# Nanobody substitutions against a Heterotrichida thioredoxin domain-containing protein

Target, a thioredoxin domain-containing protein from Heterotrichida: MAFLGKILHSKAGNVSTSILSFKSPLLLYFSASWCPPCRSFTPILSEFYTKVNTPKKQCEIIFSTFDETKNDFDDYYEKMPWLTIPFEDKDIVINLAKKFEIESIPTLVLIDEKGNALSKSCRHEVTNKGVEALYSFKLLLSKN

Starting nanobody, numbered sequentially along its chain: EVQLVESGGGLVQAGGSLRLSCVASGIAGLSPNAAWYRQPPGNERDWVATIFNDDTYYADSVKGRFTVSRDNAKNTLYLQMNSLEPEDTATYYCWDLFNRIWGQGTLVTVSS

Co-folded model of the target and the binder:
């Protein structure tokens, strides 16, 4: 898990990247508080996350922030129920953004165990299909 | 290896205009993802405007008065500041988001 670092943050505290499972979809969410489309998409993604993970966890999302101040990051992350790359690990976020050639935000990327992008258009799947997007993500994982 | 140098700051009367420039030097040049921040005297650094590829974003306090733009041929980021108010008094910093480099800053003082 070197490409994600060693530690992620959650609402319940720190978690090791070693606990991440790739039997279920894992998505990277590139976003920032200064971006109005991001602020509009985040509640849609939160509804998806909550629905597909109740009662059983079926996917994980990791926030990758482009916010540069701690206050903006903290305020924005308060609205998110998932994991985040720590604010201090800006190098990890930028390296991922370069690797996946992120040219717009919000962007939601489905990744595999080796850190390859299986899809960079997951935002459109969530927006258009809601909870049904989970099956698209599972299918892409099964082909990998 | 990349350096950012801001210029164009100075003293201006309220209601006036200034154009700030941020020139990137070095092999990589200015990335397509860059921003302006400002630090008012005695305060934290605040976000002002971002250009992310072809998209621009503005803090509410400057929206409609400030315009961020980029000239790729000159590796230069600009901030056009119109209708300046005393509350705009700050040191303005250029930030290259993907190269993670700050400029040294340029002081803008708006007098009433």
């Amino acid at each position: 898990m070197a490409f994600l670092g060693k530690i992620l943050h959650s609402k319940a505290g720190n978690v090791s990247t070693s606990i991440l499972s790739f039997k279920s979809p894992l998505l990277l969410y590139f976003s920032a508080s200064w971006c109005p489309p991001c602020r509009s998409f985040t509640p849609i993604l939160s509804e998806f996350y909550t629905k597909v993970n109740t009662p059983k966890k079926q996917c994980e999302i990791i926030f990758s922030t482009f916010d540069e101040t701690k206050n903006d990051f903290d305020d924005y992350y308060e609205k998110m129920p998932w994991l985040t790359i720590p604010f201090e690990d800006k190098d990890i976020v930028i390296n991922l953004a370069k690797k996946f050639e992120i040219e717009s935000i919000p962007t939601l990327v489905l990744i595999d165990e080796k850190g390859n992008a299986l899809s960079k258009s997951c935002r459109h799947e969530v927006t258009n299909k809601g909870v049904e997007a989970l099956y698209s993500f599972k299918l892409l994982l099964s082909k990998n | 290896e990349v350096q950012l140098v801001e210029s164009g700051g100075g003293l201006v009367q309220a209601g006036g205009s200034l154009r700030l420039s941020c020139v990137a030097s070095g092999i990589a040049g200015l990335s397509p993802n860059a921003a302006w921040y400002r630090q008012p005297p005695g305060n934290e650094r605040d976000w002002v405007a971002t250009i992310f590829n072809d998209d621009t974003y503005y803090a509410d306090s400057v929206k409609g008065r400030f315009t961020v733009s980029r000239d790729n041929a000159k590796n230069t980021l600009y901030l056009q500041m119109n209708s300046l108010e005393p509350e705009d008094t700050a040191t303005y910093y250029c930030w290259d988001l993907f190269n993670r480099i700050w400029g040294q800053g340029t002081l803008v003082t708006v007098s009433s």

All structures and binding effects here are model predictions, and experiments might show otherwise.

## Design 1: T50->K

The binder's T50, in CDR2, packed against the target's W34. The binder with T50->K was a weaker predicted hit than the starting nanobody, which remained the incumbent.

Lysine kept the W34 contact and formed a salt bridge with the target's E68, which also gained hydrogen bonds from binder residues Y37 and W95. The cost of stripping water from charged groups may have outweighed these additions.

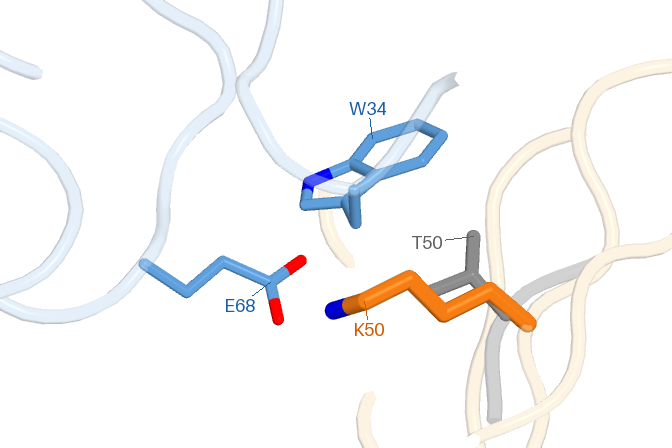
T50->K beside target W34 and E68, with the old side chain gray, the new one orange and target residues blue. In every panel, a dashed line is a polar contact in that particular model; a bond that most other predictions lack is treated as absent in the text.

## Design 2: T50->K/L97->M

The same lysine was paired with a substitution at L97, a CDR3 residue resting on the target's F66. When T50->K/L97->M was modeled, the complex was stabilized, and this design became the incumbent.

M97 reached both W34 and F66 on the target. K50 touched W34 without the salt bridge, and the binder's W95 gained a hydrogen bond to target E68. Since lysine alone had lost ground, methionine probably made the difference, its flexible nonpolar chain fitting against both aromatic rings.

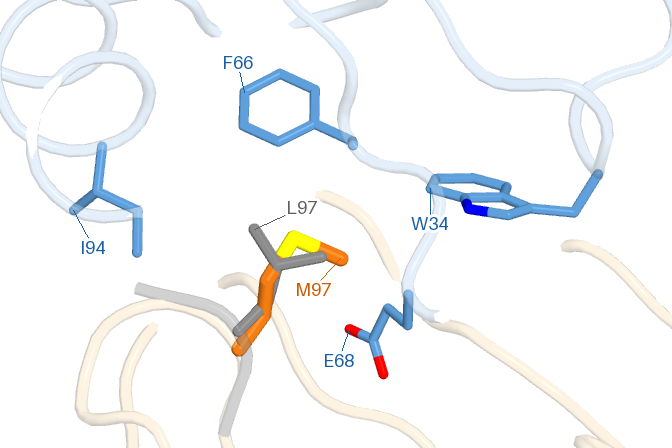
L97->M with target W34, F66, E68 and I94.

## Design 3: Y57->I

Y57, in the binder's CDR2, lay against target residues W34, C35 and P36. With Y57->I in place, the binder was predicted to bind far more loosely than the incumbent.

No reliable binding pose emerged. A flat aromatic ring stacks well on proline, and the shorter, branched isoleucine probably could not cover the same surface.

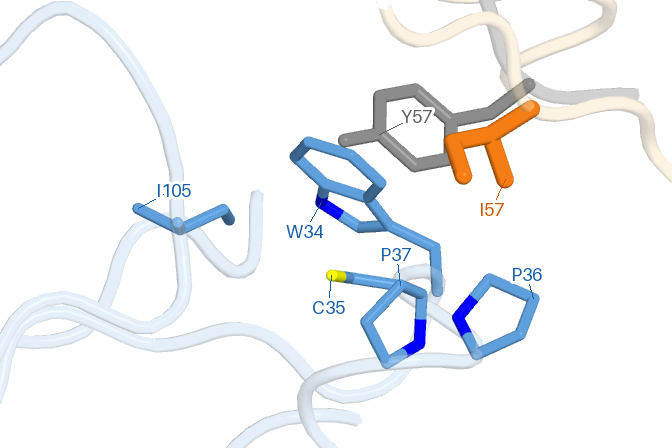
Y57->I near target W34, C35, P36, P37 and I105.

## Design 4: F52->Y

The binder's F52, also in CDR2, contacted the target's F66, E103 and S104. The F52->Y variant was a much weaker predicted hit than the incumbent.

Its position on the target was left uncertain. Tyrosine adds only a hydroxyl, so the result suggests a snug site with little room, or no hydrogen-bond partner, at the ring's tip.

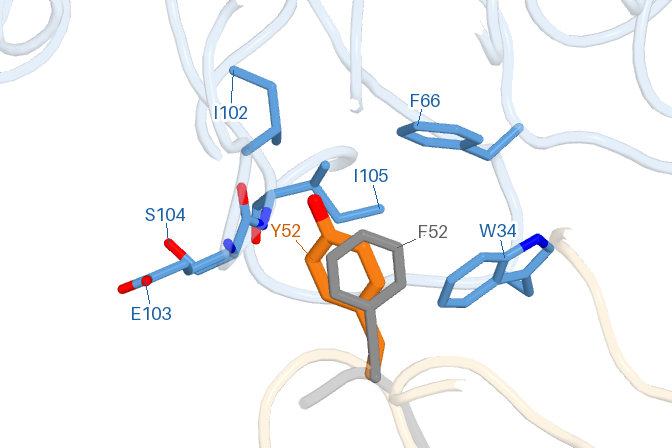
F52->Y laid onto the earlier pose, among target W34, F66 and I102 to I105.

## Design 5: R100->V

R100, in the binder's CDR3, formed a salt bridge with the target's D91 and leaned on its I94. Modeling R100->V sharply destabilized the complex, and the substitution was dropped.

The variant could not be placed with confidence. Valine has neither arginine's charge nor its reach, so losing the D91 pairing is a likely cause.

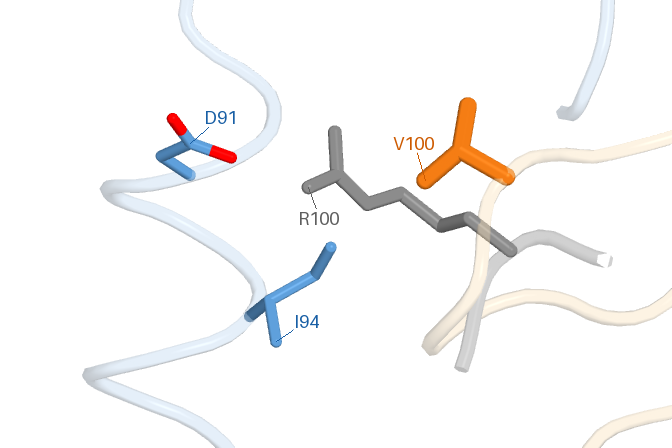
R100->V beside target D91 and I94.

## Design 6: W95->K/M97->W

In CDR3, the binder's W95 packed against and hydrogen-bonded to target E68, while M97 touched target W34 and F66. With W95->K/M97->W, the binder was expected to hold the target far more loosely, and the incumbent stayed.

K95 formed a salt bridge with E68. W97 touched the target's F66, E68 and I94, but not W34. Either the loss of a broad ring at 95 or the extra bulk at 97 could be responsible. As in design 1, a new salt bridge to E68 did not guarantee a gain.

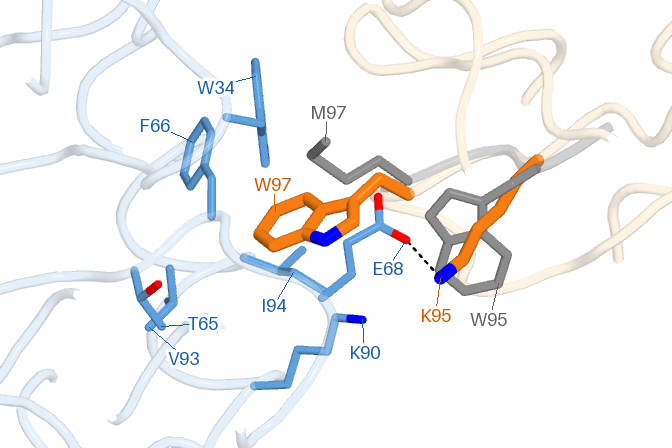
W95->K/M97->W amid target residues including W34, F66, E68 and I94.

## Design 7: K50->I

The incumbent's K50 rested on the target's W34. The binder with K50->I was a stronger predicted hit and took over as incumbent.

Isoleucine kept that contact, presumably offering the tryptophan a nonpolar surface with no charge to bury. The binder's Y37 now packed on target E68. The gain came despite W95 losing its hydrogen bond to E68, R100 leaving target I94, and the binder's D46 approaching the like-charged target D72.

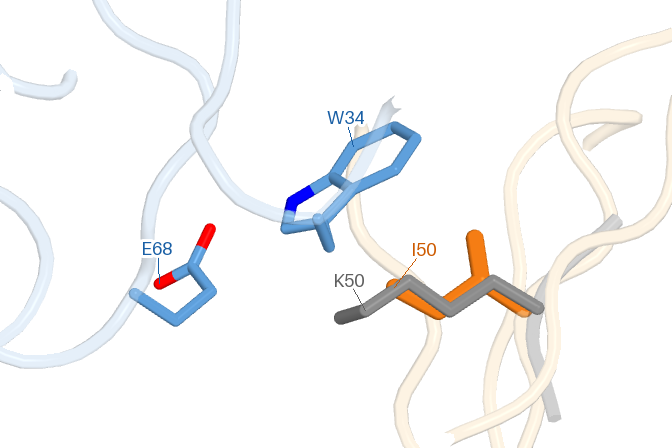
K50->I with target W34 and E68.

## Design 8: Y57->F/W95->M

The binder's Y57 covered target W34, C35 and P36, and its W95 lay against target E68. When Y57->F/W95->M was modeled, the complex was greatly destabilized, so neither substitution was kept.

There was no dependable pose to inspect. The pair removed a hydroxyl at one position and a large ring at the other, and their effects cannot be separated.

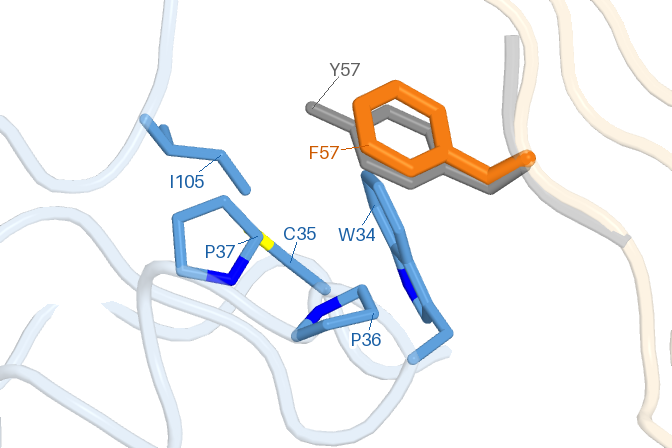
Y57->F laid onto the earlier pose, near target W34, C35, P36, P37 and I105.

## Design 9: F98->Y

F98, in the binder's CDR3, nestled against the target's F66 and its helical residues I94, A97 and K98. Once F98->Y was introduced, predicted binding was much looser than the incumbent's.

Tyrosine retained I94 and K98 but lost F66 and A97. Its hydroxyl probably kept the ring from settling into this largely nonpolar patch.

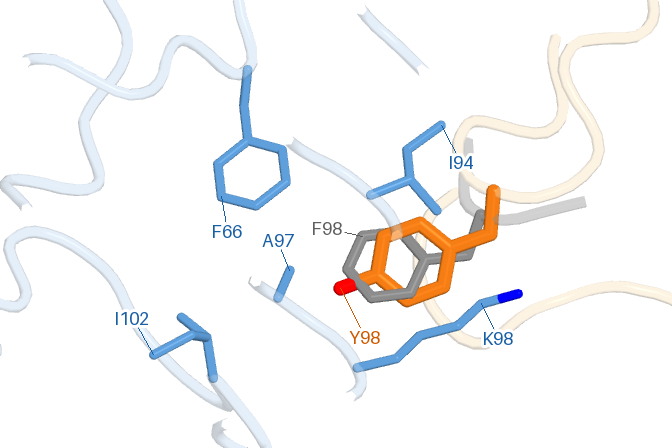
F98->Y among target F66, I94, A97, K98 and I102.

## Design 10: I50->T/N53->G

In the binder's CDR2, I50 touched target W34, while N53 packed on target E103 and hydrogen-bonded to its backbone. The binder with I50->T/N53->G was a far weaker predicted hit and was set aside.

T50 still met W34, but G53 only grazed E103, and the hydrogen bond was gone. Losing that bond, loosening the loop with glycine and making position 50 more polar could each have contributed. The binder's D46 no longer sat near target D72, but any relief was insufficient.

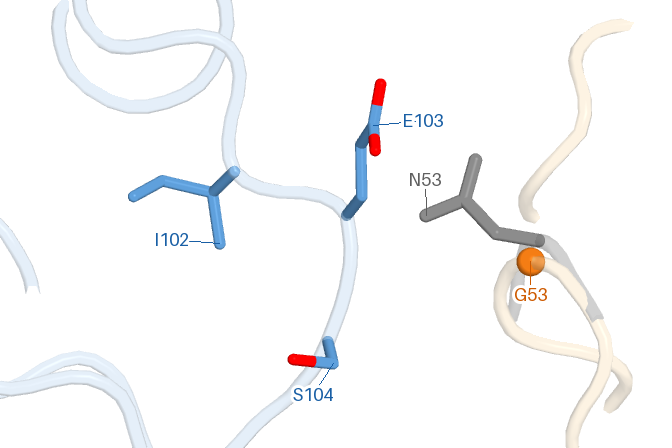
N53->G beside target I102, E103 and S104.

## Design 11: F52->R

In this incumbent, F52 touched the target's W34, F66, E103, S104 and I105. Modeling F52->R left the complex far less stable, and the incumbent held.

No convincing pose was found. Although the acidic E103 was nearby, arginine would have brought a charge among nonpolar side chains that seem better served by a phenyl ring.

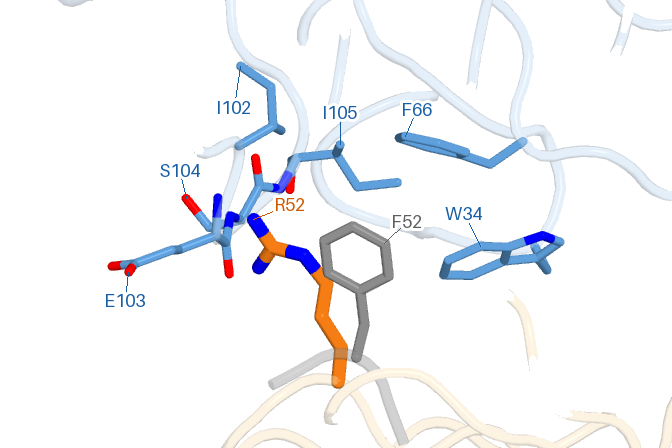
F52->R laid onto the earlier pose, among target W34, F66 and I102 to I105.

## Design 12: Y57->W/R100->Y

The binder's Y57 packed on target W34, C35 and P36, while R100 touched target K90 and paired with D91. With Y57->W/R100->Y, the binder was predicted to bind much more loosely than the incumbent.

W57 kept W34 and P36 but traded C35 for P37. Y100 touched the target's K90 and I94 without a salt bridge. The binder's F98 gained a backbone hydrogen bond to target K98 and lost its I94 contact. The missing salt bridge would fit design 5, though the larger ring at 57 may share the blame.

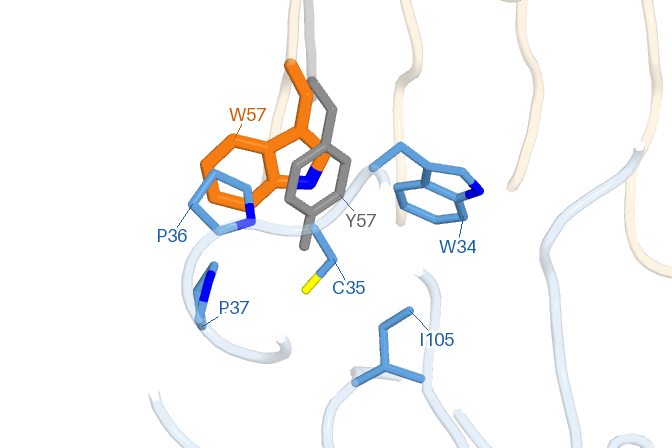
Y57->W near target W34, C35, P36, P37 and I105.

## Design 13: F52->L/D55->E

The binder's F52 sat among target W34, F66 and E103 to I105, whereas D55, also in CDR2, only brushed target S104. The F52->L/D55->E variant was a much weaker predicted hit, leaving the incumbent unchanged.

The model gave no trustworthy pose. Given the other results at 52, losing the ring is the likelier cause, but D55->E was never tried alone.

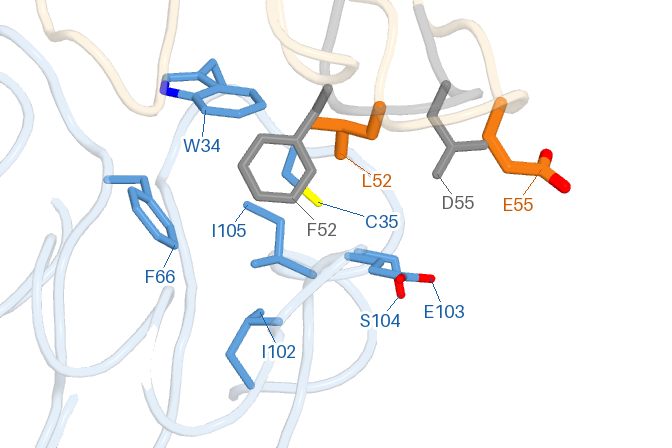
F52->L/D55->E with target W34, C35, F66 and I102 to I105.

## Design 14: N53->Y/Y57->K

The binder's N53 hydrogen-bonded to the backbone of target E103, and Y57 lay on target W34, C35 and P36. When N53->Y/Y57->K was modeled, the complex was strongly destabilized, and the pair was discarded.

The binding arrangement was unresolved. A small amide had become a bulky ring and a stacking ring had become a charged chain, and either could have disrupted the fit.

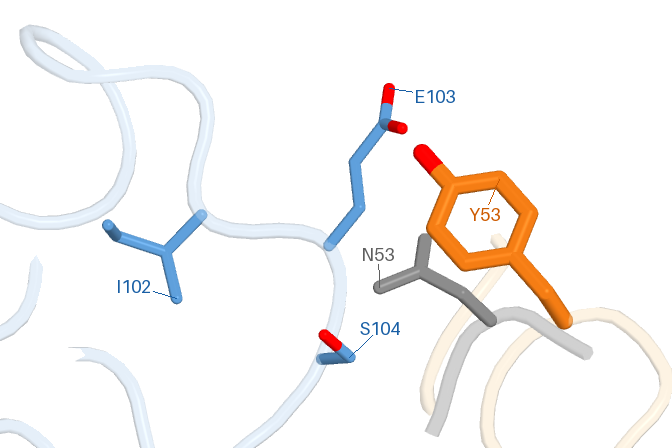
N53->Y laid onto the earlier pose, beside target I102, E103 and S104.

## Design 15: F52->M

Here the binder's F52 was replaced alone, at its contact with target W34, F66 and E103 to I105. With F52->M, predicted binding was far looser than the incumbent's.

Again no pose could be trusted. Methionine is nonpolar and similar in volume, so this site appears to need phenylalanine's flat, rigid shape as well as its hydrophobicity.

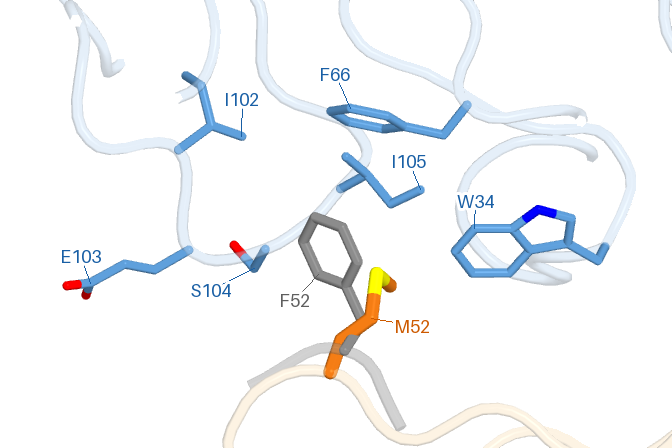
F52->M laid onto the earlier pose, among target W34, F66 and I102 to I105.

## Design 16: N33->L

N33, in the binder's CDR1, made no consistent contact with the target. The binder with N33->L was a stronger predicted hit and became the incumbent.

Leucine packed against the target's W34 and F66, probably filling space that the polar asparagine had left unused. Nearby contacts shifted: the binder's R100 regained target I94, while F52, N53 and F98 stopped packing on target W34, E103 and K98, respectively.

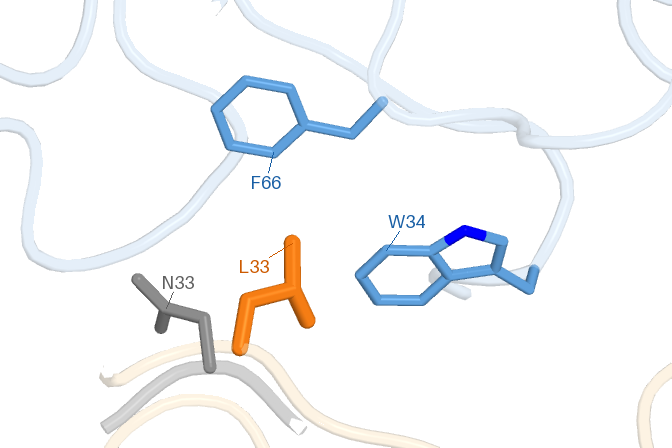
N33->L against target W34 and F66.

## What this target wants from a binder

The best design overall was design 16: EVQLVESGGGLVQAGGSLRLSCVASGIAGLSPLAAWYRQPPGNERDWVAIIFNDDTYYADSVKGRFTVSRDNAKNTLYLQMNSLEPEDTATYYCWDMFNRIWGQGTLVTVSS

It carried N33->L/T50->I/L97->M and was predicted to bind far better than the starting nanobody, with a confidently modeled interface.

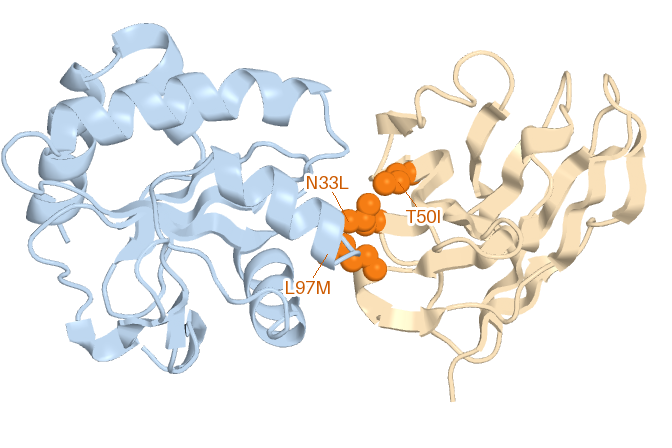
The final complex, with the target pale blue, the binder pale orange and the side chains that differ from the start as orange spheres.

The predictions favor nonpolar packing around the target's W34 and F66, supplied by the binder's L33, I50 and M97 together with framework W47. They also favor keeping the original aromatic residues: F52 between target F66 and I102 to I105, Y57 over W34 to P36, and F98 against F66, I94 and A97.

Among polar contacts, they support a long, positive side chain at binder position 100 to pair with target D91. N53's hydrogen bond to the target's E103 backbone and W95's packing on target E68, alongside binder Y37 and W102, also look worth preserving, although those two residues were changed only in pairs.

The predictions disfavor adding a hydroxyl to the binder's F52 or F98, and replacing the ring at 52 or 57 with a nonaromatic chain. Lysines that formed salt bridges with target E68 brought no improvement in those designs. The predicted gains came instead from fitting medium-sized hydrophobic side chains around the existing aromatic contacts.